# Nanobody replacements at the surface of an E. coli transcriptional repressor

The target was the probable [Fe-S]-dependent transcriptional repressor from Escherichia coli O7:K1.

Target sequence: MASLIQVRDLLALRGRMEAAQISQTLNTPQPMINAMLQQLESMGKAVRIQEEPDGCLSGNCKSCPEGKACLREWWALR

Starting nanobody (VHH), numbered sequentially along the chain: EVQLLESGGGEVQPGGSLRLSCAASGFISSFEAVSWYRQAPGKQREWVSTIFSSGLIFYAESVKGRFTISRDNAKNTLYLQMSSLRAEDTAVYYCAAIKDLSGLGYGLDRGGFDYWGQGTLVTVKP

Folding the sequences together gives this model.
Amino acid sequence: MASLIQVRDLLALRGRMEAAQISQTLNTPQPMINAMLQQLESMGKAVRIQEEPDGCLSGNCKSCPEGKACLREWWALR
Amino acid sequence: EVQLLESGGGEVQPGGSLRLSCAASGFISSFEAVSWYRQAPGKQREWVSTIFSSGLIFYAESVKGRFTISRDNAKNTLYLQMSSLRAEDTAVYYCAAIKDLSGLGYGLDRGGFDYWGQGTLVTVKP
């Protein structure tokens, strides 16, 4: 069962993670992880980072007219 | 000033066990995280395991199931219990500690600790 501190510690260990990766690692449903990440963000403890995957730079991302559909959302400690 | 001193290294046969200790000159409970790293000759330093003040523990995949990190706050000591040792576990083992997790730009599994010990050698004979 995950807690805010467990999410914080996992981000400290890995540096940055997607919410799905946190969900798998802590064996916790992603909606709960998203809520915890939003809480950490509101406390100023976490930030979200949006970046294009490497594959999009090759021009083969048909679902991303301006890259928004291809953007990966990472979370990190602030 | 924090000082960390590793001990317990030595020579062991494959499949054997060793317990490493890391004594701290301050209260080990005052750190947000404490870790073990290792460095084999000619290789880059490799993260082994971290225990957080929360009690949460993580291991590198290469040691999962064989190594156990723990701490004893009364003895002010961090431990690494190693079992099922293999030749590739031969390395100098270091303990490391950090007091504050804020402002980290990269993961603790890649370094970034404030305090480091001098290391203790573990040799697993072929």
């Amino acid at each position: 069962m995950a807690s805010l501190i467990q999410v914080r510690d996992l981000l400290a260990l890995r540096g940055r993670m997607e919410a799905a990766q946190i969900s798998q690692t802590l064996n916790t449903p992603q909606p709960m992880i998203n809520a915890m990440l939003q809480q950490l963000e509101s406390m100023g403890k976490a930030v979200r980072i949006q970046e294009e995957p490497d594959g999009c730079l090759s021009g083969n991302c048909k679902s991303c007219p301006e890259g928004k559909a291809c953007l990966r959302e990472w979370w990190a400690l602030r | 000033e924090v000082q960390l001193l590793e001990s317990g290294g030595g020579e062991v046969q494959p499949g054997g066990s060793l317990r490493l200790s890391c004594a701290a000159s301050g209260f080990i409970s005052s750190f947000e995280a404490v870790s073990w790293y290792r460095q084999a000759p000619g290789k880059q330093r490799e993260w082994v395991s971290t225990i957080f003040s929360s009690g949460l523990i993580f291991y590198a995949e290469s040691v999962k199931g064989r190594f156990t990190i723990s701490r004893d706050n009364a003895k002010n000591t961090l431990y690494l219990q190693m079992s099922s040792l293999r030749a590739e576990d031969t390395a100098v083992y270091y303990c490391a500690a950090i007091k504050d997790l804020s402002g980290l730009g990269y993961g603790l599994d890649r370094g970034g600790f404030d305090y480091w010990g001098q290391g203790t050698l573990v040799t697993v004979k072929p």

All structures and effects on binding described here were computed, and none was measured experimentally.

## CDR3 and the edge of CDR2

The first step combined the CDR3 replacements I98V, L104P and Y106R, and was predicted to be neutral relative to the starting design, which was retained. Binder L104 had packed against target A12, whereas proline only brushed the target's C-terminal A76, L77 and R78. In the binder, position 106 stayed peripheral and position 98 had no consistent partner. Binder L101 gained a backbone hydrogen bond to target R8, which may have offset the lost packing.

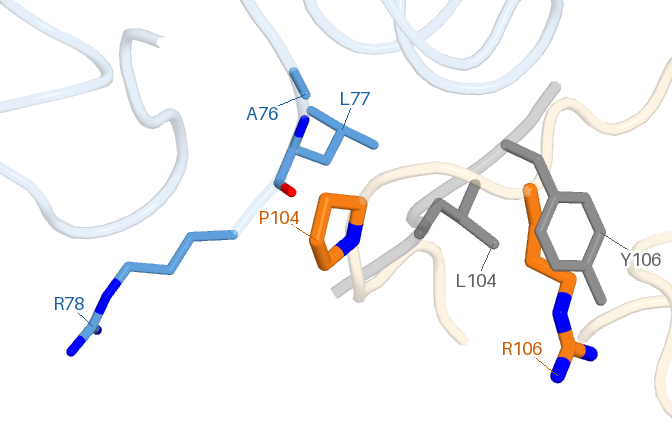
L104P and Y106R near target A76, L77 and R78, with the old binder laid onto the new pose, old side chains in gray, new ones in orange and target residues in blue. Throughout, dashed lines are the polar contacts of just the one model drawn; the text goes by what most predictions agree on, which may be fewer bonds.

The CDR2 replacement L56K was computed to be slightly unfavorable and was dropped. Leucine had rested against target Q6, while lysine only grazed target Q6, D9 and L26. Its positive charge formed no salt bridge with target D9, so it apparently gave up nonpolar packing for little return, although binder L101 gained contact with target R8.

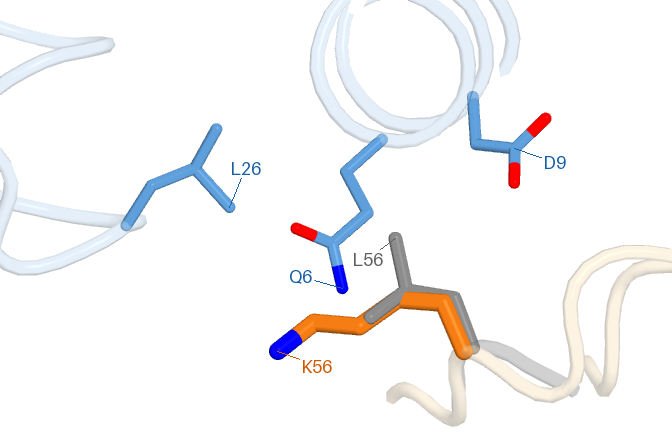
L56K beside target Q6, D9 and L26.

Y106R alone was predicted to be beneficial and gave the best design so far. Tyrosine and arginine both made only marginal contact with target A12 and G15, so the contacts did not explain the gain. The same replacement had been part of the neutral first step, suggesting that its companions there masked the benefit.

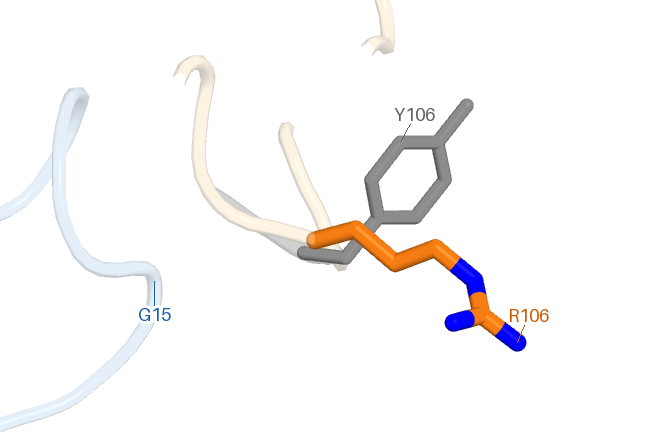
Y106R near target G15.

## CDR2 and CDR3 along the target helix

The set F58E, G107R, G112D and F113E was predicted to be deleterious and was discarded. Binder E58 kept the phenylalanine's packing against target L10 and L13 and added a salt bridge to target R14. Binder R107, replacing a glycine that scarcely met the target, lay against target R14 and G15 and hydrogen-bonded to the R14 backbone. Binder positions 112 and 113 remained unengaged. However, binder G103 lost its main-chain hydrogen bond with target R78, and binder L104 left target A12. These CDR3 losses may have outweighed the new contacts.

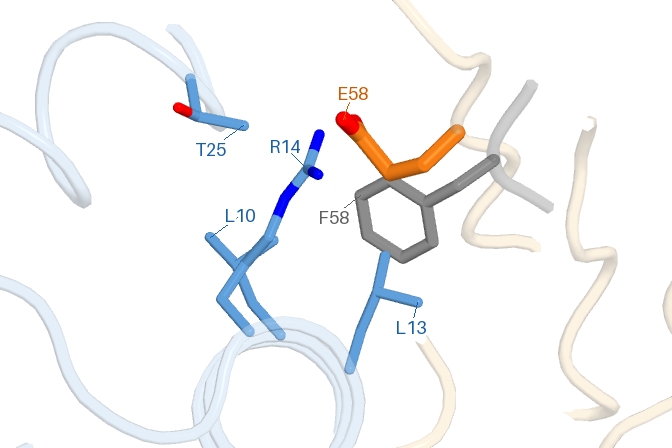
F58E with target L10, L13, R14 and T25.

Together, S54V, L56K, R106M and L108V were computed to be strongly unfavorable and were rejected. The binder could not be placed reliably, leaving only the old contacts as a guide. Valine lacked the hydroxyl with which binder S54 could hydrogen-bond to target D9, and it was shorter than binder L108, which had packed against target A12 and L13. The step also removed the binder's helpful R106 and repeated L56K, so several causes were plausible.

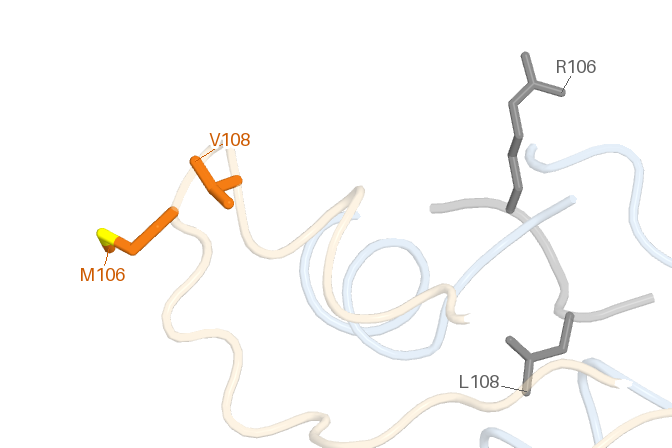
L108V and R106M, with the old binder superimposed on the new pose.

A step containing S53Q, L104Y and D109L was predicted to be strongly deleterious and was not kept. Binder L109 preserved the backbone hydrogen bond and packing with target L13, but lost the aspartate's salt bridge and packing with target R14. Binder Y104 only skimmed target A12 and nearby residues, where leucine had packed, and binder Q53 lost the serine's faint contact with target R8. Removing the charge pair was a likely contributor, although it was not tested separately.

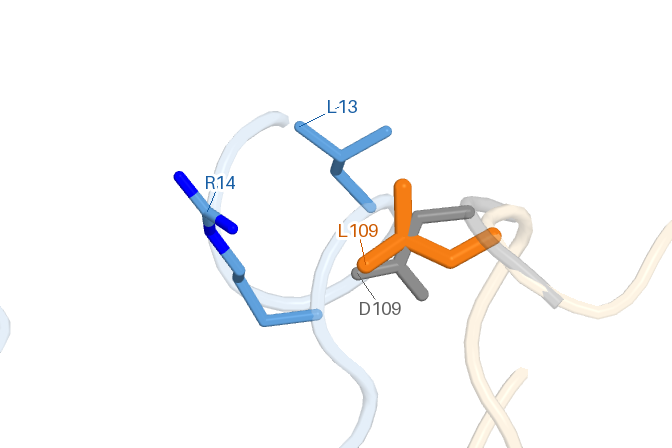
D109L beside target L13 and R14.

F58Q on its own was predicted to be neutral, leaving the best design so far unchanged. Glutamine lay against target L10 and L13 as phenylalanine had. Binder W47 gained packing with target R14, and binder L56 with target D9 and L10. An aromatic ring thus seemed unnecessary here, perhaps because the methylene groups of glutamine covered enough of the target leucines.

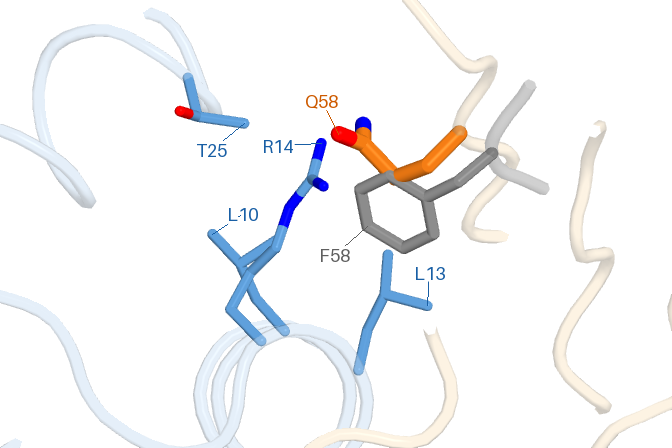
F58Q with target L10, L13, R14 and T25.

The single replacement F52L was computed to be unfavorable and was set aside. The binder's phenylalanine had spanned target D9, A12 and L13, whereas leucine reached only D9. Binder T50 gained packing with target L13, and binder S53 formed hydrogen bonds to target R8 and D9, without making up the difference. The broad ring probably covered this face of the helix better than a smaller, branched side chain could.

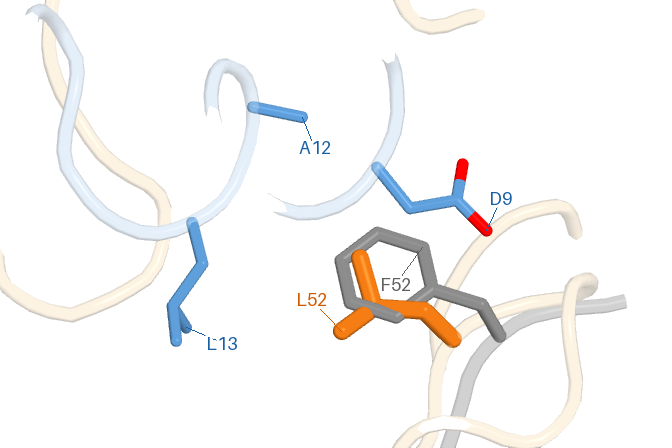
F52L against target D9, A12 and L13.

## CDR1 and the neighboring loops

The combination of E32Q, F52V, L101E and G107I was predicted to be highly deleterious and was abandoned. No dependable binding geometry emerged. In the preceding structure, binder E32 had formed a salt bridge with target R8, which uncharged glutamine could not reproduce. The step also removed the binder's F52 ring, put a charge where binder L101 had met the nonpolar target A12, and added bulk at binder G107 near the end of the helix. These effects could not be separated.

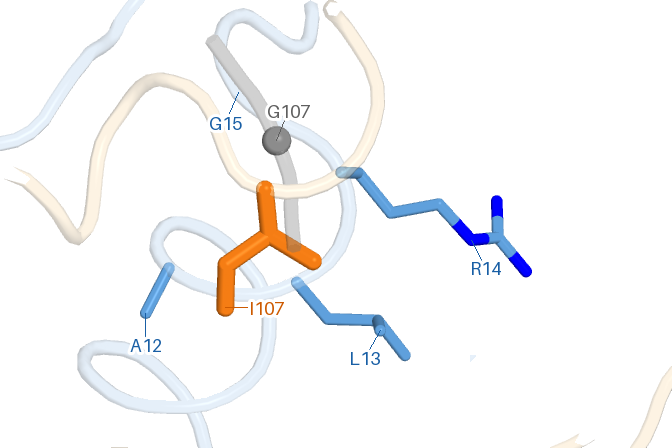
G107I near target A12, L13, R14 and G15.

F31I, G107R and D109E were jointly computed to be unfavorable and were not adopted. Binder position 31 had no stable contact before or after, and binder E109 reproduced the aspartate's interactions with target L13 and R14. Binder R107 again packed against target R14 and bonded to its backbone. As in the earlier step containing G107R, binder G103 and L104 lost their respective contacts with target R78 and A12. The recurrence suggested that arginine in place of the flexible glycine shifted this part of CDR3.

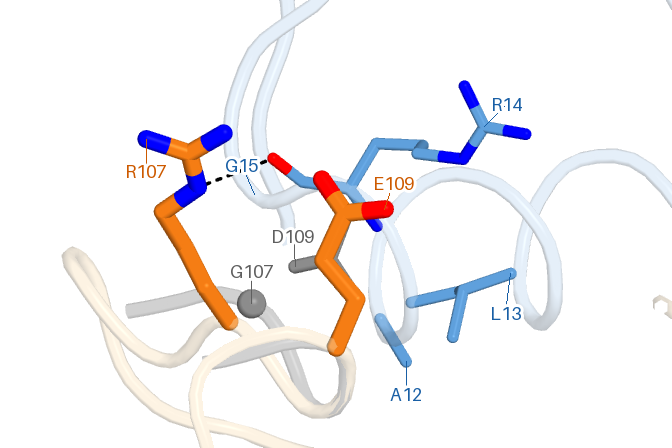
D109E and G107R with target A12, L13, R14 and G15.

With S54H, R106Y, G107F and D109Y, the computed effect was strongly unfavorable, and the best design so far still carried only Y106R. The modelled complex was too uncertain to assign new contacts. Bulky rings had replaced the binder serine bonded to target D9, the aspartate paired with target R14 and the loop glycine, while the beneficial arginine had been reverted. Lost polar interactions and crowding were both possible explanations.

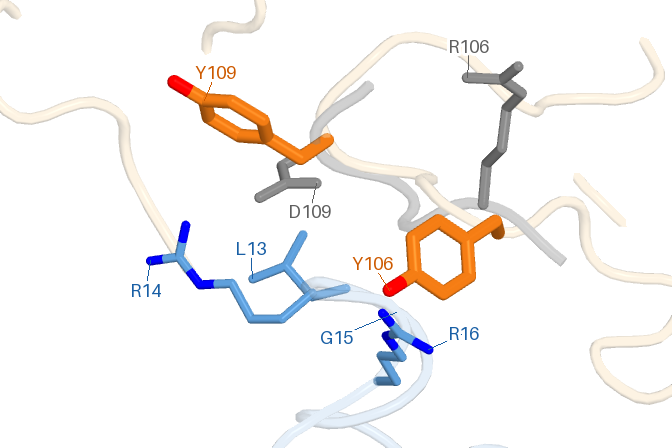
R106Y and D109Y near target L13, R14, G15 and R16.

## The target's C terminus and the R14–G15 turn

The next step introduced S53R, F58Q and L104P, and was predicted to be beneficial; all three were carried forward. Binder P104 packed against target R78, replacing the leucine's contact with target A12, while binder G103 lost its backbone bond to R78. Binder Q58 stayed against target L10 and L13, and binder W47 and L56 gained packing with target R14 and D9, respectively. Binder R53 had no persistent contact, where serine had grazed target R8, and binder E32 came close to the like-charged target D9. Proline may have steadied the loop against the target's C terminus, but it had also appeared in the neutral first step, and no single replacement could be credited.

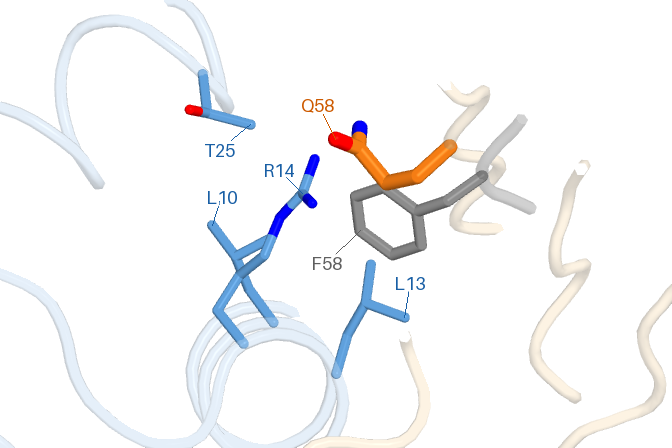
F58Q among target L10, L13, R14 and T25.

Against this new best design so far, I98V, G107R, R110K and F113T were predicted to be neutral and were not retained. Binder G107 had by now formed a main-chain hydrogen bond with target A12. Arginine exchanged it for a bond to the target R14 backbone and packing with R14 and G15. Binder K110 lost the bond that R110 had made to that same backbone, so gains and losses may have cancelled. Binder positions 98 and 113 stayed out of steady contact.

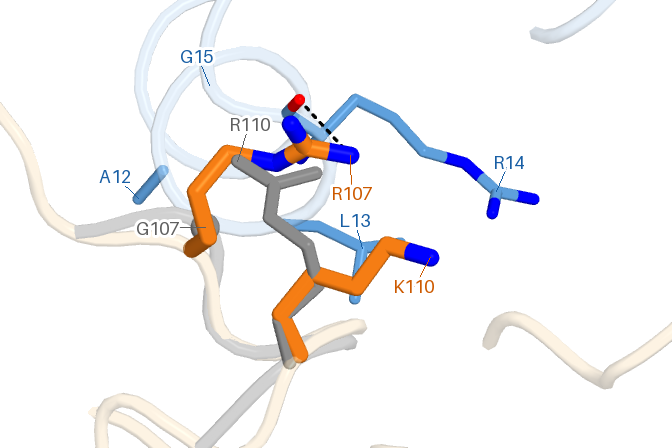
G107R and R110K beside target A12, L13, R14 and G15.

The set F31I, G55D, I98V and G107R was also predicted to be neutral and was left out. Binder R107 made the same exchange as before. Binder R110, though unchanged, lost its bond to the target R14 backbone, suggesting that the arginines competed for one site. Binder L101 also lost packing with target R8. Binder D55, like the glycine, only brushed target Q6, and binder positions 31 and 98 had no lasting contacts.

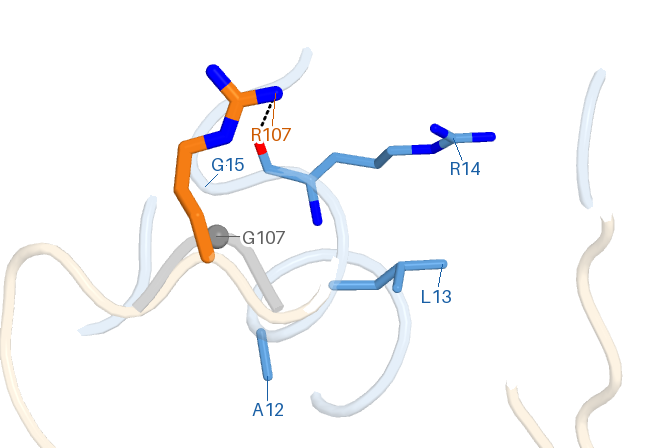
G107R with target A12, L13, R14 and G15.

Combining G55D, G107R, G112D and F113T was computed to be slightly favorable, and this variant became the best design so far. Binder R107 again engaged target R14 and G15, binder D55 remained at the fringe of target Q6, and binder positions 112 and 113 made no steady contact. Binder E32 moved away from target D9, binder L56 traded packing with target D9 for L26, and binder F52 lost contact with target L13. Relief of charge repulsion might have helped, but the same shifts had accompanied the neutral step containing R110K, so the contacts left this small gain unexplained.

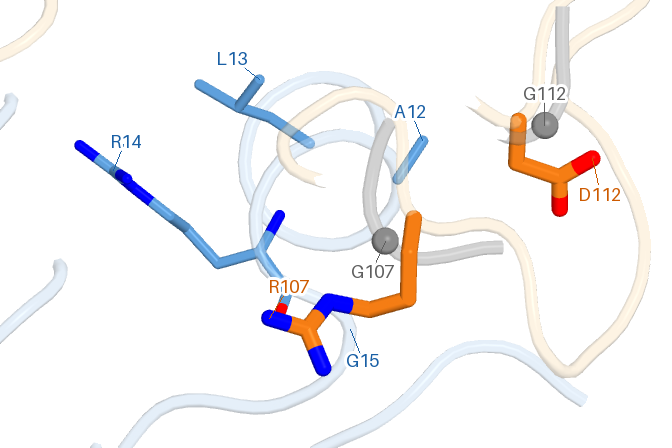
G107R and G112D near target A12, L13, R14 and G15.

D109E alone was predicted to be neutral, and the aspartate was kept. Glutamate maintained the backbone hydrogen bond with target L13, the packing with target L13 and R14, and the salt bridge to R14, although binder R106 lost packing with target A12. The position appeared to tolerate an extra methylene group when the negative charge was preserved.

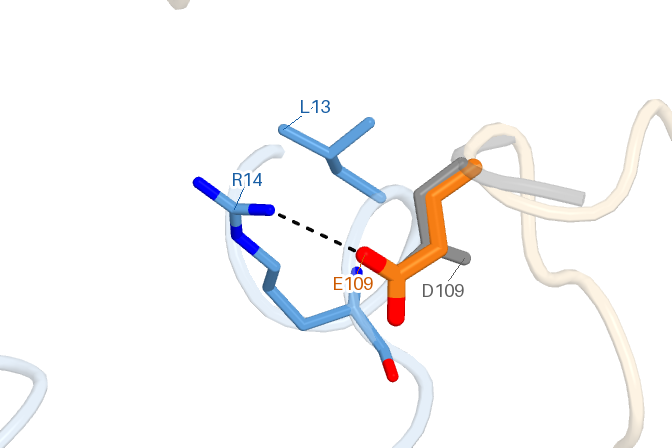
D109E beside target L13 and R14.

## The interface as a whole

The best design overall carried S53R, G55D, F58Q, L104P, Y106R, G107R, G112D and F113T. It was computed to be far more favorable than the starting nanobody, and its interface was modelled with confidence.

Final sequence: EVQLLESGGGEVQPGGSLRLSCAASGFISSFEAVSWYRQAPGKQREWVSTIFRSDLIQYAESVKGRFTISRDNAKNTLYLQMSSLRAEDTAVYYCAAIKDLSGPGRRLDRGDTDYWGQGTLVTVKP

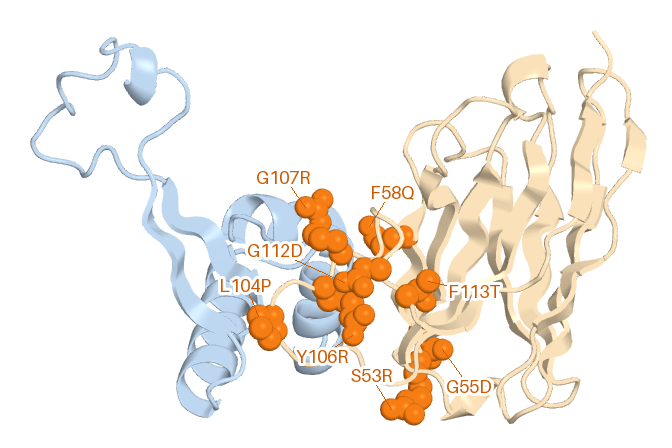
The whole final complex, with the target in pale blue, the binder in pale orange and side chains that differ from the start as orange spheres.

The predictions favored a binder that covered the nonpolar L10, A12 and L13 of the target helix and paired with the charges around them. In the final model, binder W47, Q58, L101 and L108 supplied much of that cover, while the backbones of binder L108 and D109 hydrogen-bonded to the end of the helix. Acidic residues at binder positions 32 and 109 met target R8 and R14, respectively, and binder S54 bonded to target D9. The need for these polar side chains was inferred from contacts and combined replacements only.

Single replacements favored phenylalanine over leucine at binder position 52, arginine over tyrosine at 106 and, slightly, leucine over lysine at 56. Binder position 58 accepted phenylalanine or glutamine, and 109 accepted either acid. Binder P104 against target R78 and binder R107 against target R14 and G15 were supported only in combination, with R107 tolerated only in designs that already held R53, Q58 and P104. The predictions argued against shrinking binder F52, and most strongly against sets of replacements that removed the acid at binder position 32 or 109 or the serine at 54. They also gave no reason to add contacts with target R14 at the expense of existing CDR3 contacts.